User: What chemical problem does this site on a Paenibacillaceae peptidase A4 family protein pose for a 64-residue minibinder?

Target: MVNHPCLTDKSNASNKQSSAFGWSSKNWSGYTVTGRKGAFNRISGEWIVPYVKPTYKSTYSSAWIGIDGFKNSSLIQTGTGHEFVNGIARYYAWWEILPDAETVISFPVYPGDHMKGTITKISHTKWSITLRNLSRNWTFRTLQRYTGPQTSGEWIMEAPEVDGSIAKLARVCTTYFNCCRINGKRPRLTLSNGGIMVQNNITVAVPSSPSHRGDSFSVKRIY

Starting binder: DRFRGRDYNEVLREALEKGEPEVEAFLEYLRKNHPKYAERKEKAIERYRNGEIEESDLFSISRR

Modelled complex:
């Protein structure tokens, strides 16, 4: 087993293009699509679980896919967590429908694992959340009630809220998102769909430009 | 209930404008219906009142 905790990760000044992105957030970086009420009934995406470097203080990150939450307080999502807490790196899978708390998925997650998530509307109020670990060959699925407005879809690296405030982003390697789909089709992402994480006027994380096909990108921690 | 089905960031924003009795009414609703979310919002509101976070941090959308 080879340990690769950011072997190709380079800090660079190319993030000076951050003003071309369409949005910024204190706790999100990645790509979003927006539409009218009911526009989005399916999202999927793949990512590689990033390695977390040790930090003196506790740090947190997550990578996920979701529908809603960009301009409202509804959100249906599934993803992985990558944290360094009390001297220990922790990796786990989860799903969540706000305002309820996240549900931890008890199947294992390790850095470098290839994840695939799919969230699909089945009927008016019934939704399927599927998370697969392609590296470990497991699949988790749940059917849940959800009634949010369906006005955004997104692929996100997040600094989550912990103990009433936005946590310090974990020292993660670059996180790669691939095979992004919205309503079963390529989202055709452009820079205007992308957003940077900014805390106290400091850019903390920045996505790459999207791939030529508009369905892949990475997110780099830079501060 | 007058809070059910609403966007909870809109509710909280309105409650902050109206004053503490409305905030407490909303928190009571959350304690009964979404206890973990209530715990998060109470902690965030406490930090906001203590000057530890900005008002905009109350409305960030975060997992947990």
């Amino acid at each position: 087993m080879v340990n690769h905790p950011c072997l190709t990760d380079k800090s660079n000044a190319s993030n000076k293009q951050s003003s071309a992105f369409g949005w910024s957030s204190k706790n999100w970086s990645g790509y979003t699509v927006t539409g009218r009420k009911g526009a989005f009934n399916r999202i999927s995406g793949e990512w590689i679980v990033p390695y977390v470097k040790p930090t003196y203080k506790s740090t947190y990150s997550s990578a996920w896919i979701g529908i809603d939450g960009f301009k409202n307080s509804s959100l249906i999502q599934t993803g992985t967590g990558h944290e360094f807490v009390n001297g220990i790196a922790r990796y786990y899978a989860w799903w969540e429908i706000l305002p309820d708390a996240e549900t931890v998925i008890s199947f294992p997650v390790y850095p470098g694992d290839h994840m695939k998530g799919t969230i699909t509307k089945i009927s008016h109020t019934k939704w399927s959340i599927t998370l697969r670990n392609l590296s470990r060959n497991w699949t988790f699925r749940t059917l849940q009630r959800y009634t949010g407005p369906q006005t955004s879809g997104e692929w996100i690296m997040e600094a989550p809220e912990v103990d009433g405030s936005i946590a310090k982003l974990a020292r993660v390697c670059t996180t790669y998102f691939n095979c992004c789909r919205i309503n079963g089709k390529r989202p055709r992402l452009t820079l205007s769909n992308g957003g940077i994480m900014v805390q106290n006027n400091i850019t903390v994380a920045v996505p790459s430009s999207p791939s030529h096909r508009g369905d892949s990108f990475s997110v780099k921690r830079i501060y | 209930d007058r809070f059910r089905g609403r966007d909870y960031n809109e509710v909280l924003r309105e409650a902050l404008e109206k004053g503490e009795p409305e905030v407490e009414a909303f928190l009571e609703y959350l304690r009964k219906n979404h206890p973990k979310y209530a715990e998060r919002k109470e902690k965030a509101i406490e930090r906001y009142r203590n000057g530890e976070i900005e008002e905009s941090d109350l409305f960030s959308i975060s997992r947990r």

Model: The site mixes aromatic and acidic side chains on strands, bordered by largely polar loops. A binder has to cover the nonpolar surfaces while satisfying polar groups that would otherwise bond to water. All structures and outcomes here come from computed models of the complex, not from measurements.

User: What does the binder mutation I61Y do?

Model: It is predicted to impair binding severely. I61 lies in the binder's C-terminal loop, resting against target W28, G69 and S73 while its backbone hydrogen-bonds to N27 and W28. The tyrosine candidate cannot be placed reliably, perhaps because the ring is too bulky there.

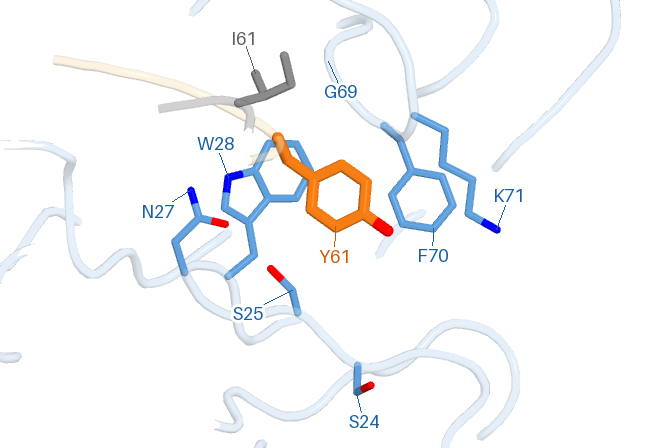
I61Y near target N27, W28 and G69, with the old side chain gray, the new one orange and target residues blue. Only one of the repeated predictions is pictured each time, with dashes for its possible hydrogen bonds; only those that persist from model to model count as bonds in the text.

User: What about R40L, in helix 3?

Model: This candidate is a poorer predicted binder. R40 only grazes target L98 and E161, yet with leucine the binder's placement becomes uncertain. Such light contacts do not explain the loss.

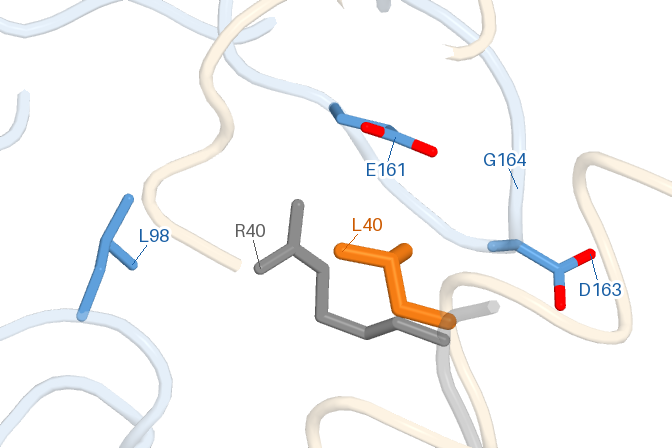
R40L beside target L98, E161 and D163.

User: And R63M, in the C-terminal loop?

Model: It is expected to hurt badly. R63 lies against target S62 and W94, hydrogen-bonds to Y92, forms a salt bridge with E102 and bonds through its backbone to E158. Methionine yields no dependable model, plausibly because its side chain cannot donate hydrogen bonds.

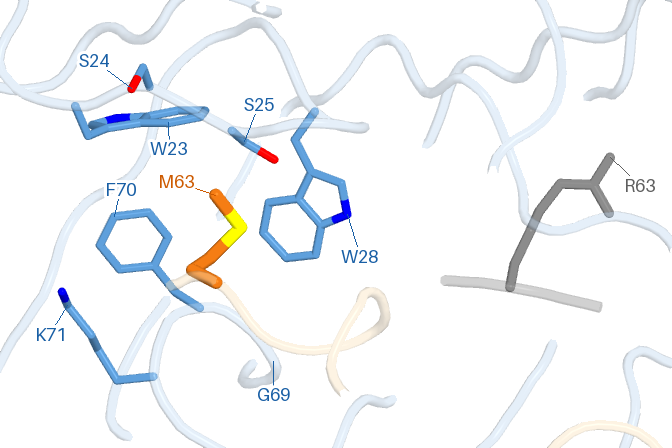
R63M laid onto the earlier design's pose, with target W23, W28 and F70.

User: How does R63N compare with the starting design?

Model: It is expected to reduce affinity sharply, again without a trustworthy pose. Asparagine is polar, but may be too small to replace arginine's packing against target W94 and its reach to E102.

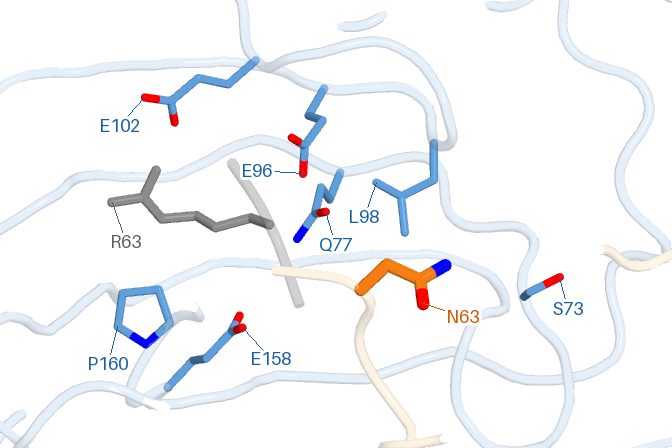
R63N laid onto the earlier design's pose, with target E96, E102 and E158.

User: And R63H?

Model: This mutation is predicted to improve binding greatly, and it enters the baseline. Histidine gives up the salt bridge and the bond to target Y92, but both touches and hydrogen-bonds to target S62, W94 and E102, keeping the backbone bond to E158. Binder R64 also gains contact with target Y60. A compact polar ring seems to suit this aromatic, acidic pocket.

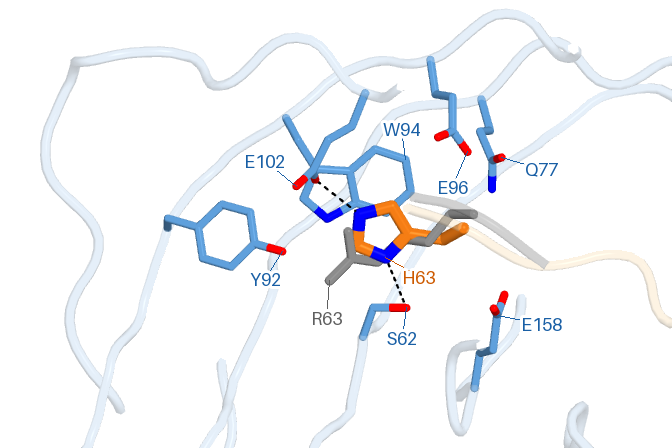
R63H among target S62, Y92, W94 and E102.

User: What happens with H34Y?

Model: It is expected to help, and joins H63 in the baseline. In the loop before helix 3, binder H34 touches target P99 and hydrogen-bonds to D100. Tyrosine loses that bond but lies against both residues, so broader coverage may outweigh the polar contact.

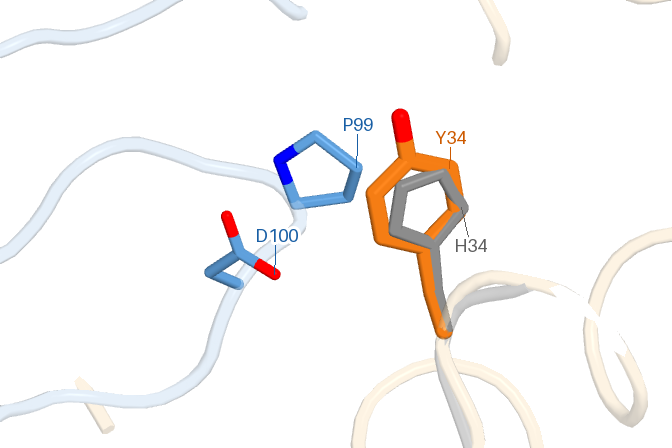
H34Y next to target P99 and D100.

User: Does A44Q, in helix 3, change anything?

Model: It is predicted to be tolerated, with binding about the same, so the baseline keeps alanine. A44 touches target G164. Glutamine retains that and adds packing and a hydrogen bond with E161, a gain possibly offset by the cost of immobilizing and desolvating a flexible side chain.

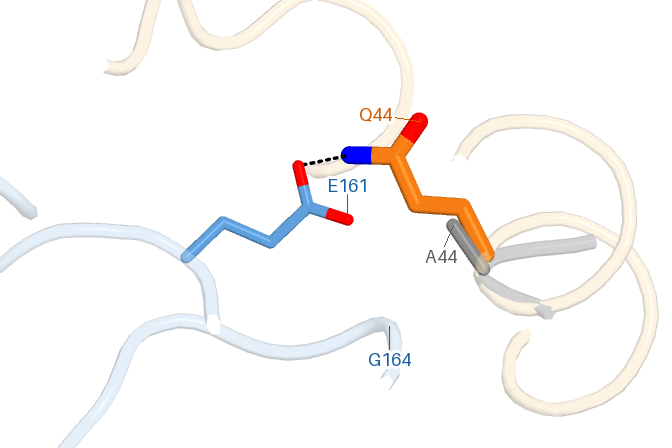
A44Q with target E161 and G164.

User: What about D7S, in the loop before helix 1?

Model: It is predicted to be highly damaging. D7 sits against target N72 and S73, hydrogen-bonding to both the backbone and side chain of S73. The serine candidate has no reliable placement, suggesting that a short, neutral hydroxyl cannot stand in for the carboxylate.

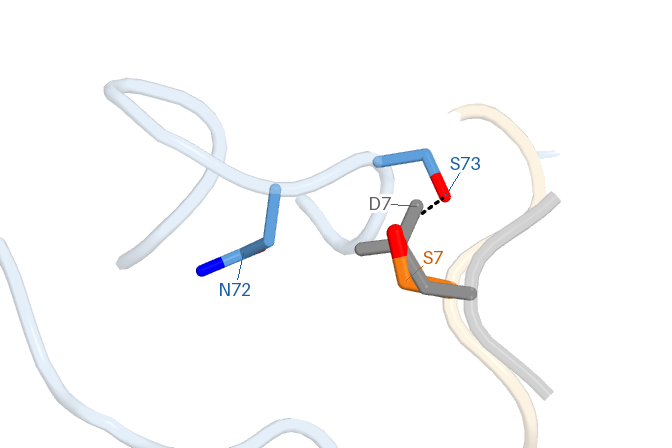
D7S beside target N72 and S73.

User: And K36F, in helix 3?

Model: That makes a much poorer predicted binder. Phenylalanine touches target A101, as lysine does, but elsewhere target S73 loses its packing with binder D7 and its bond to the backbone of binder N9. The ring may disturb how the binder sits.

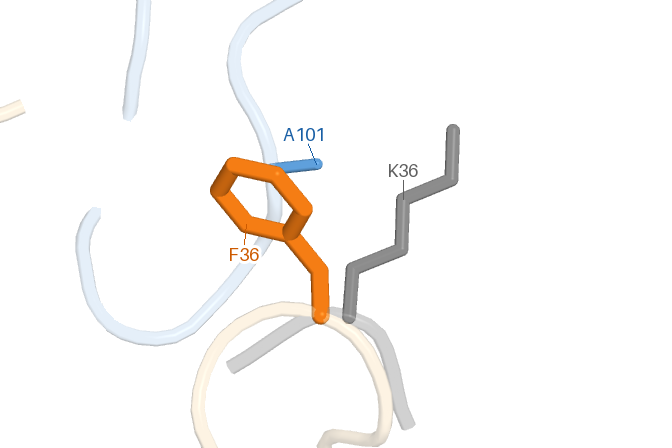
K36F next to target A101.

User: What does I61K do?

Model: It is expected to hurt severely. Isoleucine's fit against target W28 and G69 gives way to an uncertain pose. A long, charged side chain is probably a poor substitute for a compact hydrophobic one here.

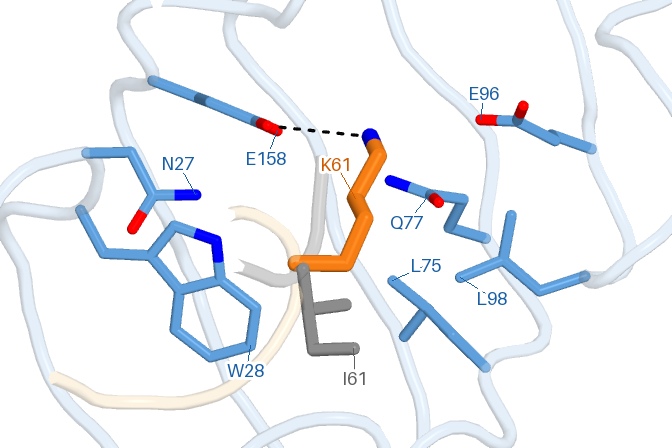
I61K with target N27, W28, E96 and E158.

User: How does D7N fare?

Model: It is predicted to impair binding strongly. Asparagine still touches target N72 and hydrogen-bonds to S73, but loses the bond to the S73 backbone. Binder N9 also loses its hold on S73, although binder S56 gains contact with target K26. The amide is similar in size but a weaker acceptor than a carboxylate, which may matter here.

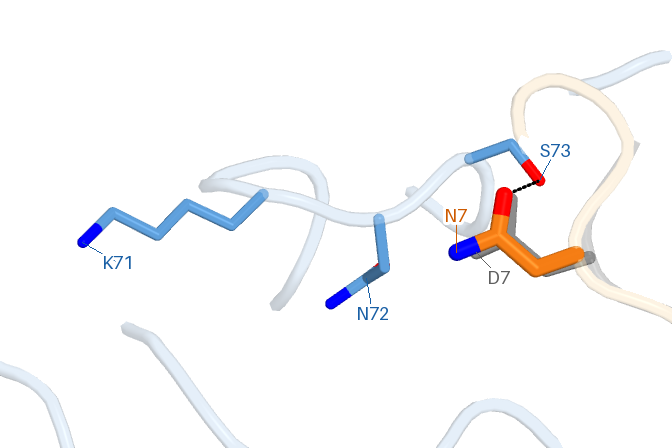
D7N near target K71, N72 and S73.

User: And I61F?

Model: This candidate is a far poorer predicted binder. Phenylalanine keeps contact with target W28 and the backbone bond to N27, but trades G69 and S73 for W23, S25, F70 and K71. Binder S62 gains backbone bonds to target W28 and G69, while binder D7 and N9 lose hydrogen bonds to target S73. Accommodating the ring appears to displace the tail at the expense of that anchor.

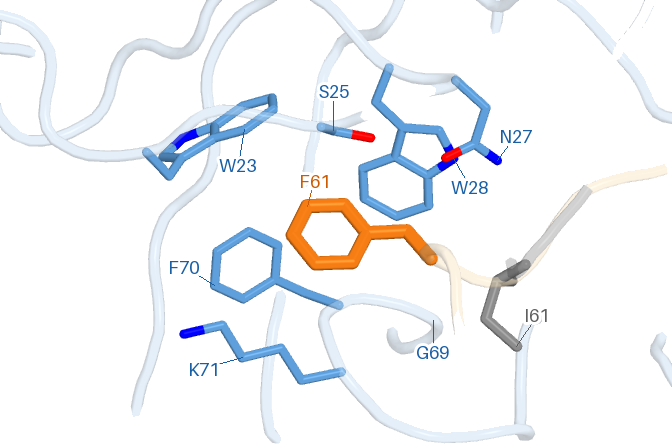
I61F among target W23, W28, F70 and K71.

User: What about D7E?

Model: It is expected to reduce affinity greatly. Glutamate makes the same kinds of contact with target N72 and S73 as aspartate, so the contacts do not explain the result. Its extra length might add strain.

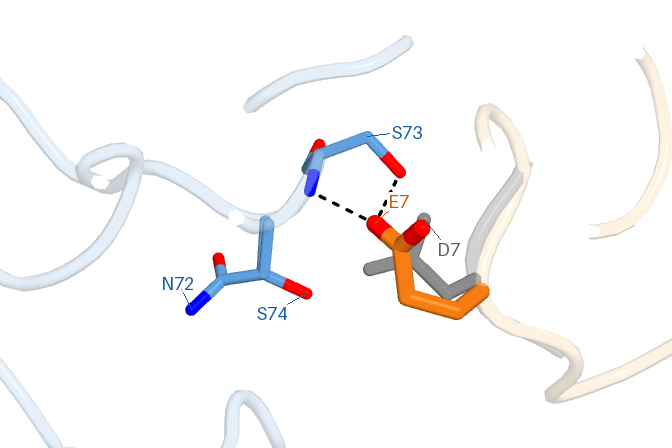
D7E beside target N72, S73 and S74.

User: What does H63I do?

Model: It is predicted to be very damaging. The binder shifts, and its residue 63 leaves target S62, W94 and E102 for W23, W28 and F70. Binder I61 and N9 lose their backbone bonds to the target, although binder S60 gains one to target N27. A purely nonpolar side chain apparently cannot satisfy histidine's pocket.

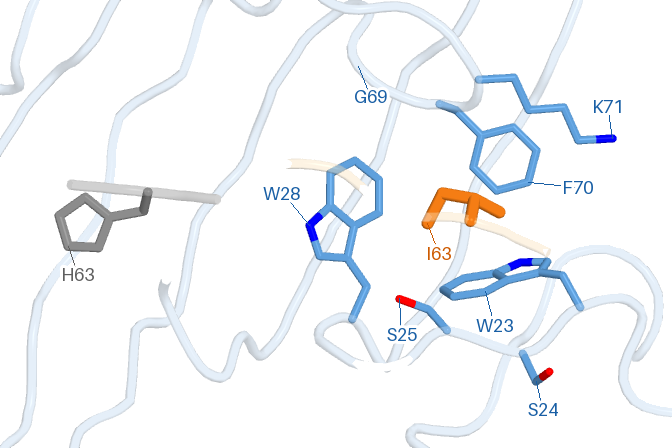
H63I with the old binder laid onto the new pose, near target W23, W28 and F70.

User: And S60V, in the C-terminal loop?

Model: It is expected to enhance affinity, and is carried into the baseline. Serine scarcely reaches target N27 and I166, whereas valine settles against I166. The benefit probably comes from burying these hydrophobic side chains together.

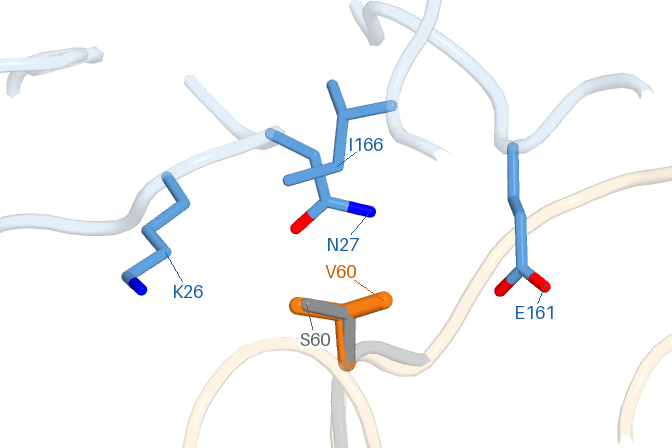
S60V near target N27 and I166.

User: Which candidate is best overall?

Model: The one combining R63H, H34Y and S60V. It is a far better predicted binder than the start, and its interface is modelled with confidence.

Final binder: DRFRGRDYNEVLREALEKGEPEVEAFLEYLRKNYPKYAERKEKAIERYRNGEIEESDLFVISHR

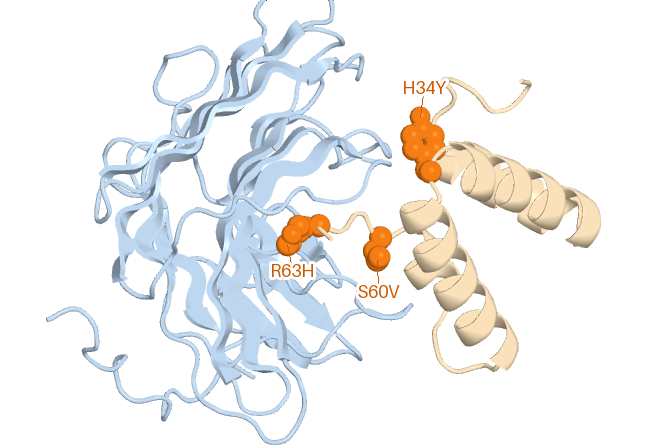
The whole final complex, with the target pale blue, the binder pale orange and side chains that differ from the start as orange spheres.

User: So what does this target want from a binder?

Model: The predictions favor a closely fitted C-terminal tail. At binder position 63 they prefer histidine, a polar ring that packs and hydrogen-bonds among target S62, W94 and E102. Arginine is a distant second, and methionine, asparagine and isoleucine fare badly. Binder position 61 favors isoleucine against target W28, rather than an aromatic ring or lysine, and position 60 favors a small hydrophobic side chain against target I166.

A second anchor is target S73, held by binder D7 and the backbones of Y8 and N9. Both the charge and the length of aspartate seem to matter, since serine, asparagine and glutamate all fall far short. Tyrosine is favored at binder position 34, over target P99 and D100. The final model also has salt bridges from binder R47 to target D163, binder E54 and D57 to target K26, and binder R64 to target E83, though no mutation tests them.

In helix 3, the predictions favor keeping K36 over phenylalanine and R40 over leucine, while position 44 accepts alanine or glutamine. They argue against judging a mutation by added contacts alone, especially when it displaces the tail or loosens the hold on target S73.